# Fitting a nanobody to a YqcC-like domain

How can a binder cover greasy side chains when charges lie right beside them? This site on a YqcC-like domain-containing protein mixes helix-borne leucines, methionine and aromatics with arginine, glutamate and loop backbone. Burying nonpolar surface is generally favorable, but polar groups that lose their water need new partners.

Target sequence: MNTENQVRQILEDIEQAMRDEKLWHATPPEAEAFESKEPFSVDTMSAEQWLQWVLVPRMYALLEAQAPLPTRFAITPYFEVAMPEALRLLSQLQRLDDLLNIED

Starting nanobody: EVQLQASGGGLVQPGGSLRLSCAASGIVFFFADVSWYRQAPGKQREVVATITMTDIINYQDSVEGRFTISRDMAKNTVYLQMNSLKPEDTAVYFCNARDDLRGGKEYWGQGTQVTVSS

A model of the two together, with the target as the first chain:
Amino acid sequence: MNTENQVRQILEDIEQAMRDEKLWHATPPEAEAFESKEPFSVDTMSAEQWLQWVLVPRMYALLEAQAPLPTRFAITPYFEVAMPEALRLLSQLQRLDDLLNIED
Amino acid sequence: EVQLQASGGGLVQPGGSLRLSCAASGIVFFFADVSWYRQAPGKQREVVATITMTDIINYQDSVEGRFTISRDMAKNTVYLQMNSLKPEDTAVYFCNARDDLRGGKEYWGQGTQVTVSS
Repeated sequence: MNTENQVRQILEDIEQAMRDEKLWHATPPEAEAFESKEPFSVDTMSAEQWLQWVLVPRMYALLEAQAPLPTRFAITPYFEVAMPEALRLLSQLQRLDDLLNIED
Repeated sequence: EVQLQASGGGLVQPGGSLRLSCAASGIVFFFADVSWYRQAPGKQREVVATITMTDIINYQDSVEGRFTISRDMAKNTVYLQMNSLKPEDTAVYFCNARDDLRGGKEYWGQGTQVTVSS
């Protein structure tokens, strides 16, 4: 299985973990929330909102375009602080980090 | 390592056009805020145009309507299309990226010279 297919599988597992832990919601943030200039939109979004409405859609967009995927990728620490009890989700985020946290 | 490569500068007459490119490795611009800055001799470096990772675009007043910033996701490249160039646009142009996935860490490219003279 190539890296792109592995990323797709992990993104599906992230969605499922978020649903299982009641972190996945139908309603997006207000449009102004997407105008944040802070990392992880920390001033306008919760960690789960940023994951669902920014990270996941943009990863799929990269895959659809066959564009370069991030390297030296490490997002799990942010979520360990923000939601330390979301163990299923953290496990999937660690899988993503491990897959993409490589030297160029 | 993160590398930003700016290119596309040159000598052009007033009213002419140039397209600058900033290509990246080690960082994915789709998760970064990317800006073009310029610095004329003896002047402070100033921001010219910014495109955020969520596609919010801002321009310096003096270039709005003449310059267009855009991003090509597949090539991991940001462009600055510069039209209706004026002598006051003469400067070294730099690209800057703030990597959201790395807590907003900034990276700078080498400059590319733009010279507008009759």

Residues are numbered sequentially along each chain, not by an antibody scheme. All structures and effects on binding here come from computation rather than measurement. Each mutant is made from the running best and compared with it, and mutations always refer to the binder.

## The three binding loops

What does M53W+G104V do, enlarging residues in CDR2 and CDR3?

Prediction: The mutant scores far below the starting design. Binder M53 originally makes a backbone hydrogen bond to target R58, while binder G104 grazes target P39. The mutant cannot be placed reliably, so its contacts are unknown. Crowding is plausible, but neither mutation is isolated.

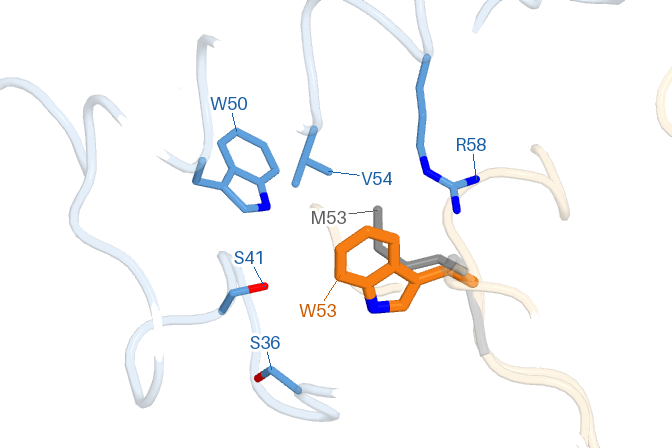
M53W near target W50, V54 and R58, with the old side chain gray, the new one orange and target residues blue. The close-ups each come from a single predicted structure, whose polar contacts are dashed; some don't hold up in repeat predictions, and the text doesn't count them.

How does F31Y, which adds a hydroxyl in CDR1, fare?

Prediction: It is expected to reduce affinity. Binder F31 lies against target L55, R58, M59, L62 and P70, a largely nonpolar pocket. Tyrosine yields no dependable pose, perhaps because its hydroxyl finds neither room nor a partner there.

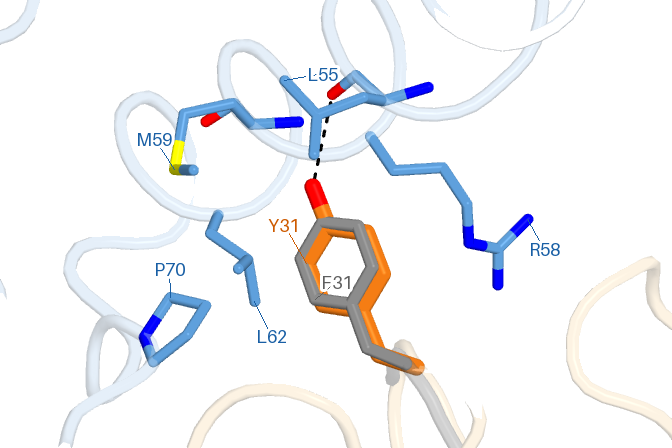
F31Y among target L55, R58, M59, L62 and P70.

What about F31W at the same position?

Prediction: This mutant also scores below the running best. The phenylalanine's packing gives way to an uncertain binding arrangement. Since both replacements are larger than phenylalanine, limited space is a reasonable shared explanation.

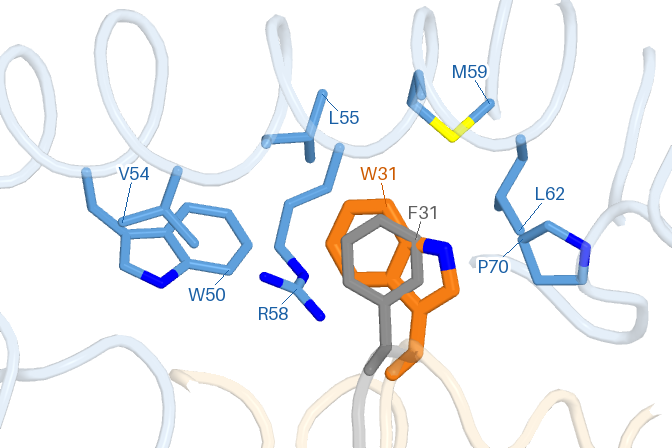
F31W with target W50, L55, M59, L62 and P70.

And tryptophan one position earlier, F30W?

Prediction: F30W is expected to enhance affinity and becomes the running best. Binder W30 keeps the packing on target R58, A61 and L62 and the backbone hydrogen bond to R58. It adds a hydrogen bond to that arginine's backbone, probably through the indole NH that phenylalanine lacks.

Other changes may contribute. Binder D55 gains a salt bridge with target R58, binder T54 packs on target V54, and binder R98 bonds to target K37's backbone. Meanwhile binder G26, V28 and R102 lose contacts with target D104, L62 and T71, respectively.

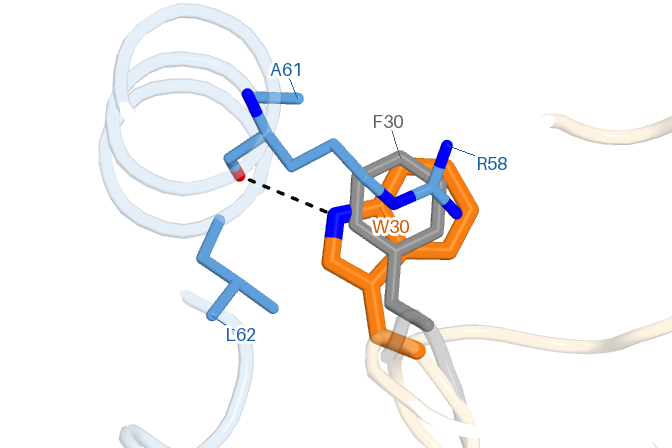
F30W beside target R58, A61 and L62.

## CDR3 and its partner loops

What happens when D100N removes a charge from CDR3?

Prediction: The result scores below the running best. Binder D100 rests on target P39 and hydrogen-bonds to the backbone of target F40, whereas asparagine only brushes P39. The shapes are similar, suggesting that the carboxylate matters as a strong acceptor for a backbone NH.

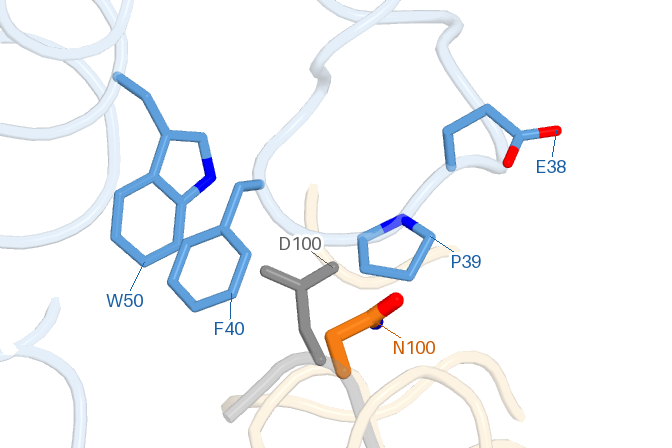
D100N near target E38, P39, F40 and W50.

How does N58Q+L101E, in CDR2 and CDR3, compare?

Prediction: The pair is expected to reduce affinity. Binder Q58 forms a hydrogen bond to target K37, which asparagine hardly reached. However, binder E101 retains only target F73 from leucine's packing on P70 and F73. Binder D100 also loses its bond to target F40, and binder M53 leaves target V54. A charge near nonpolar residues may be costly, though the mutations are not separated.

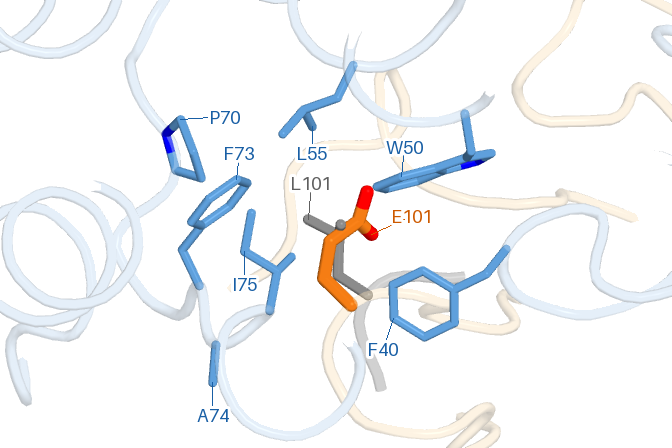
L101E with target W50, P70, F73 and A74.

What follows from W30I+D100E?

Prediction: This mutant scores far below the running best, and no credible pose emerges. Isoleucine cannot supply binder W30's side-chain hydrogen bond to target R58's backbone, while glutamate may overshoot the target F40 backbone that binder D100 reaches. Either or both could be responsible.

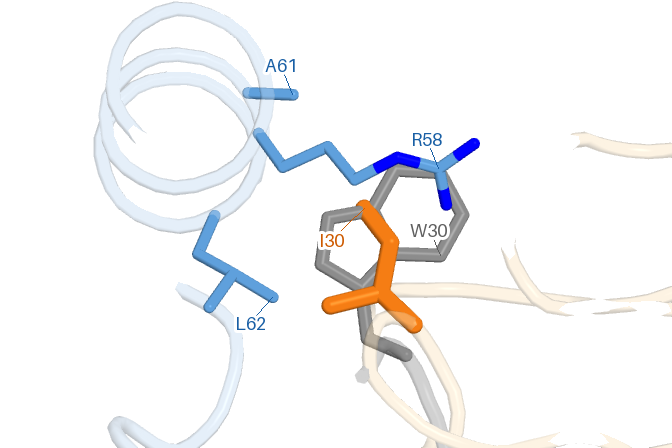
W30I next to target R58, A61 and L62.

What about T52D+D100W, an acid in CDR2 and a ring in CDR3?

Prediction: A large reduction in affinity is expected. Binder T52 has no consistent target contact, but replacing binder D100 removes the carboxylate at target P39 and F40. That loss may matter here too, although the unresolved pose and second mutation leave the cause open.

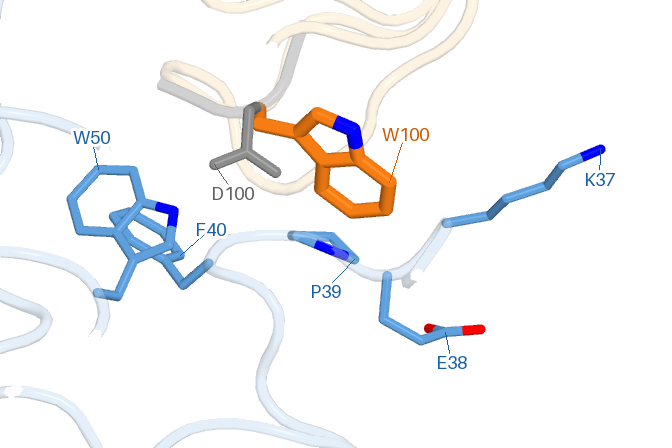
D100W, overlaid on the earlier design's pose, near target P39, F40 and W50.

## Along target residues 34 to 39

Does I56M in CDR2 change anything?

Prediction: It scores about level with the running best and is not kept. Isoleucine and methionine both lean on target E35. Neither can pair with its charge, which may explain why they are interchangeable.

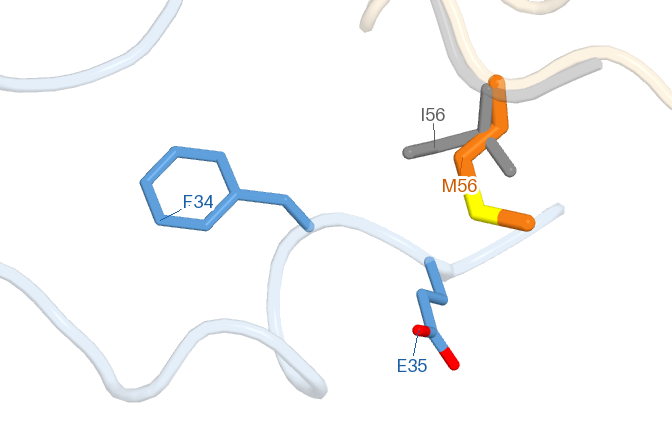
I56M beside target F34 and E35.

What does G104M do in CDR3?

Prediction: Affinity is expected to stay about the same, so glycine remains. Methionine turns a glancing contact with target P39 into packing on E38 and P39. Yet binder M53 loses target V54, and binder R98 loses its bond to target K37's backbone. The gains and losses may cancel.

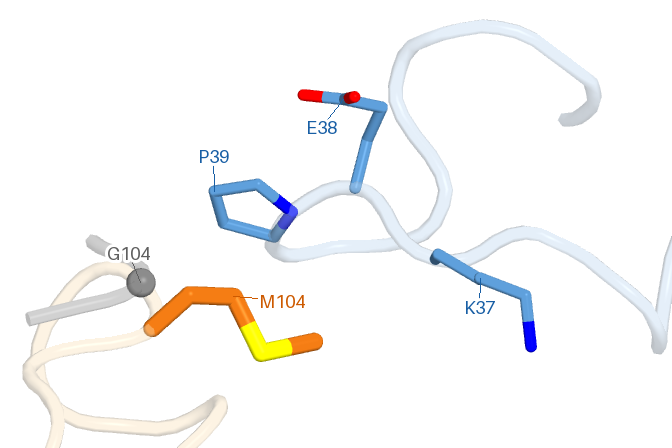
G104M alongside target K37, E38 and P39.

How does T52Y+T54I, replacing two CDR2 threonines, fare?

Prediction: It scores far below the running best. Binder T52 has no stable partner, but binder T54 packs on target F34 and V54 and hydrogen-bonds to F34's backbone. Isoleucine lacks the hydroxyl, and tyrosine adds bulk nearby. With no trustworthy pose, these remain possible causes only.

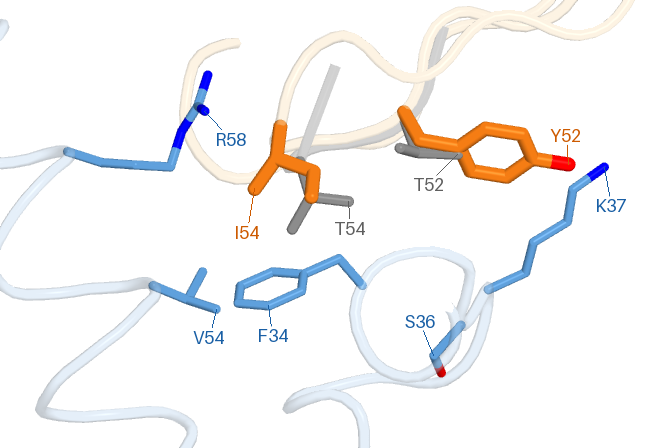
T52Y+T54I, overlaid on the earlier design's pose, near target F34, K37, V54 and R58.

## Target R58 and the surrounding surface

What is the effect of an acid in CDR1, W30D?

Prediction: W30D is expected to reduce affinity. Aspartate forms a salt bridge with target R58 and still touches L62, but gives up tryptophan's hydrogen bonds and its packing on R58 and A61. Binder M53 also loses its packing on target W50, V54 and R58. An ion pair apparently cannot replace the broad ring.

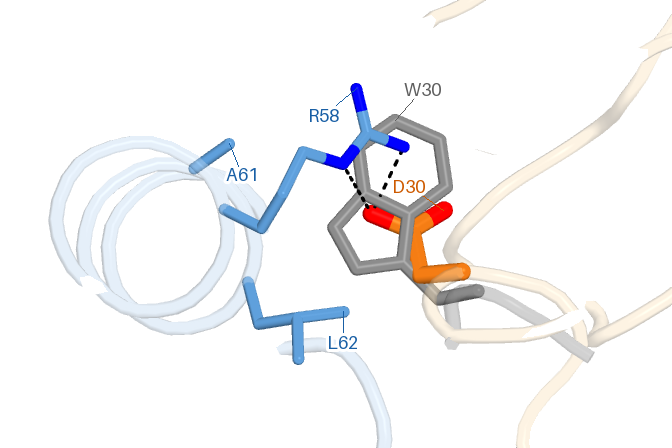
W30D with target R58, A61 and L62.

And D55Y, exchanging a CDR2 acid for a ring?

Prediction: The score falls far below the running best. Binder D55 forms a salt bridge with target R58, which tyrosine cannot reproduce, and the modelled complex becomes uncertain. This single mutation suggests that the charge pairing is important, although added bulk may also hurt.

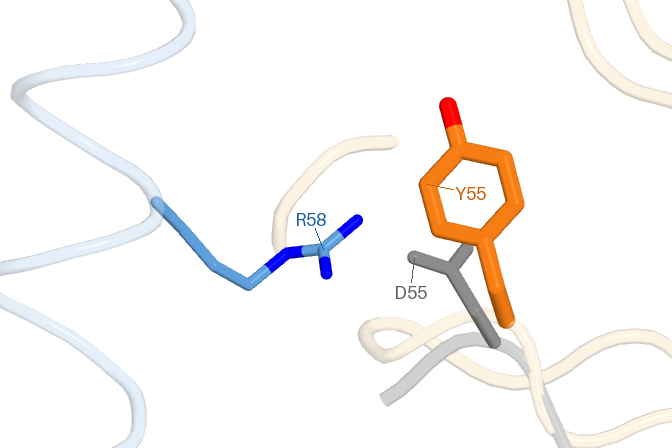
D55Y, overlaid on the earlier design's pose, beside target R58.

How does N58R+L101S, in CDR2 and CDR3, compare?

Prediction: It scores above the running best and takes its place. Where asparagine scarcely met target K37, binder R58 packs against it, despite their like charges, and hydrogen-bonds to target E35's backbone. Binder S101 gives up target P70, keeps F73 and gains a backbone-to-backbone hydrogen bond with A74.

Elsewhere, binder D100 packs on target W50, binder R98 and R102 bond to the backbones of target E38 and T71, and R102 moves clear of target R72's charge. The smaller serine may let CDR3 settle closer, but credit belongs to the pair.

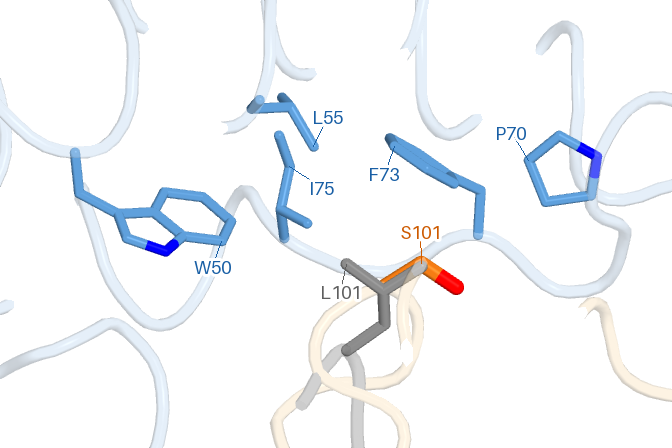
L101S near target W50, L55, P70 and F73.

What happens with W30E+D55Y, which moves an acid from CDR2 to CDR1?

Prediction: Affinity is expected to drop sharply. Binder E30 forms a salt bridge with target R58 and packs on R58 and L62, but lacks tryptophan's hydrogen bonds and A61 contact. Binder Y55 only skims target R58, and binder M53 stops packing on it. Binder V28 regains target L62, and binder R71 moves away from target R58's like charge, evidently without compensating. The relocated acid seems a poor substitute for W30 and D55 together.

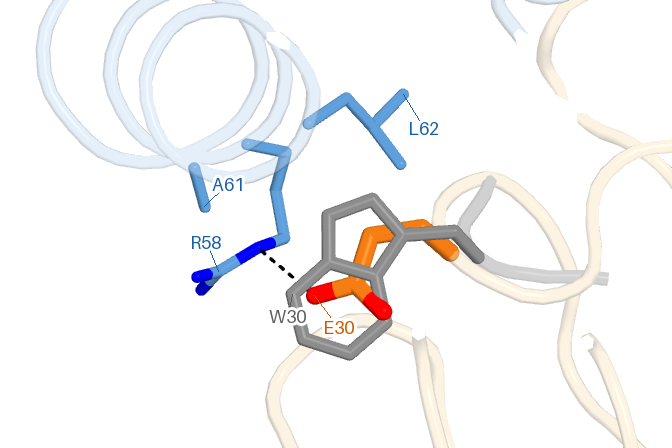
W30E against target R58, A61 and L62.

## The nonpolar patches and the edge of CDR1

What does M53F do in CDR2?

Prediction: It scores far below the running best. Phenylalanine keeps methionine's packing on target W50 and V54 and the backbone hydrogen bond to target R58, but loses packing on that arginine. Binder R102 again approaches target R72's like charge. These modest changes do not fully explain the drop; a rigid ring may fit poorly, as M53W+G104V also hints.

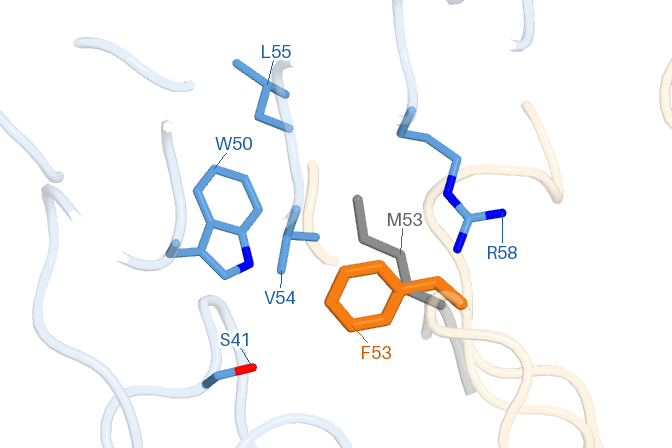
M53F among target W50, V54, L55 and R58.

And M53I at the same position?

Prediction: Enhanced affinity is expected, and this mutant becomes the running best. Isoleucine retains packing on target V54 and R58 and the backbone hydrogen bond, while releasing target W50. No new contact explains the gain. A compact, less flexible side chain may simply fit with less strain.

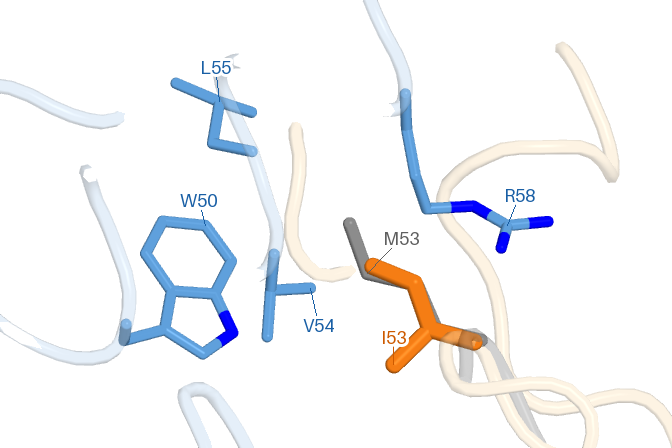
M53I with target W50, V54, L55 and R58.

What comes of F31L+I56R, in CDR1 and CDR2?

Prediction: The pair scores above the running best and is carried forward. Binder L31 keeps target M59, L62 and P70 while relinquishing L55 and R58, and binder V28 gains target L69. Binder R56 packs on target F34 and E35 and forms a salt bridge with E35, which isoleucine could not. Relief of crowding and charge pairing are both plausible, but neither mutation is tested alone.

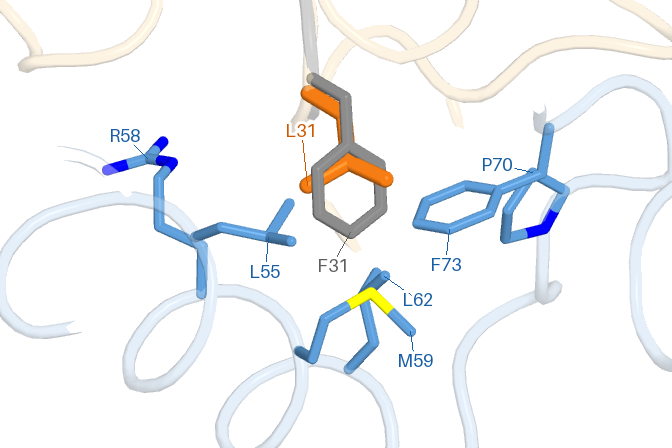
F31L among target L55, M59, L62 and P70.

How does G26Y, at the start of CDR1, fare?

Prediction: It is expected to reduce affinity greatly. Glycine lightly touches target T71 and R72, whereas tyrosine finds no lasting partner and the pose shifts. Binder V28 loses target L69, and binder W30 loses target A61 and its hydrogen bond to target R58's backbone. The loop may need glycine's small size or flexibility.

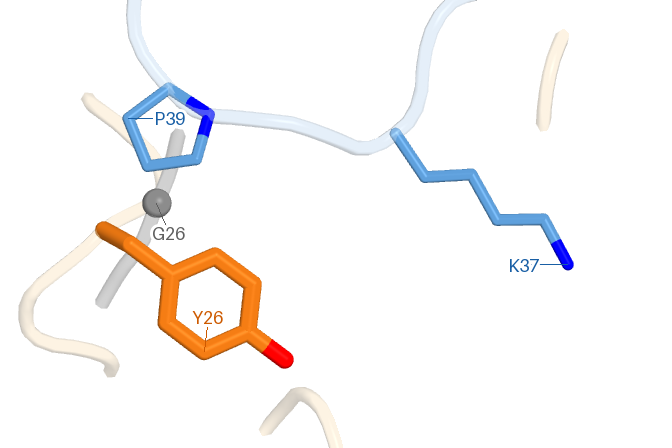
G26Y, with the old binder overlaid on the new pose, shown with target K37 and P39.

## What this target asks of a binder

The best design overall carries F30W+F31L+M53I+N58R+I56R+L101S. It scores far above the starting design, and its interface is predicted with confidence.

Final nanobody: EVQLQASGGGLVQPGGSLRLSCAASGIVFWLADVSWYRQAPGKQREVVATITITDRIRYQDSVEGRFTISRDMAKNTVYLQMNSLKPEDTAVYFCNARDDSRGGKEYWGQGTQVTVSS

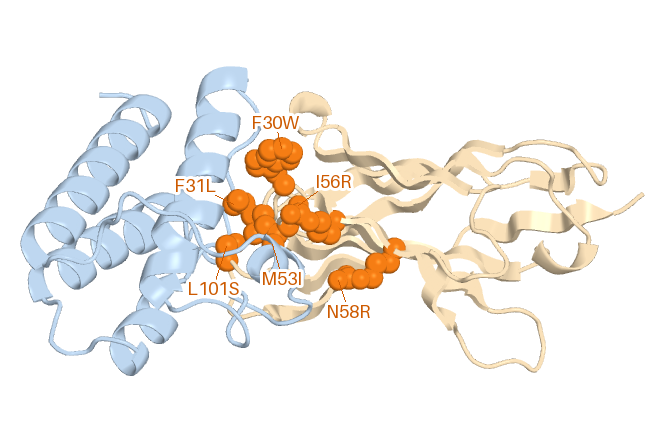
The final complex, with the target pale blue, the binder pale orange and side chains that differ from the start as orange spheres.

The predictions favor surrounding target R58 with complementary groups: tryptophan at binder position 30 for packing and hydrogen bonding, compact isoleucine at 53, and aspartate at 55 for a salt bridge. Binder V28 and L31 cover the nonpolar patch around target L62 and P70, with framework M73 adding packing on target A61 and L62.

At the polar margins, they favor aspartate at binder 100 for target F40's backbone and retain threonine at 54 for target F34's. Arginines at binder 56 and 58 both form salt bridges with target E35 in the final model, while serine at 101 accompanies backbone pairing with target A74. Support for those arginines, the serine and L31 comes only from paired mutations.

The predictions argue against aromatics at binder 26, 53 and 55, anything larger than phenylalanine at 31, acids at 30, and removing the charge at 100. Throughout, a new contact seems worthwhile only when the surrounding fit survives.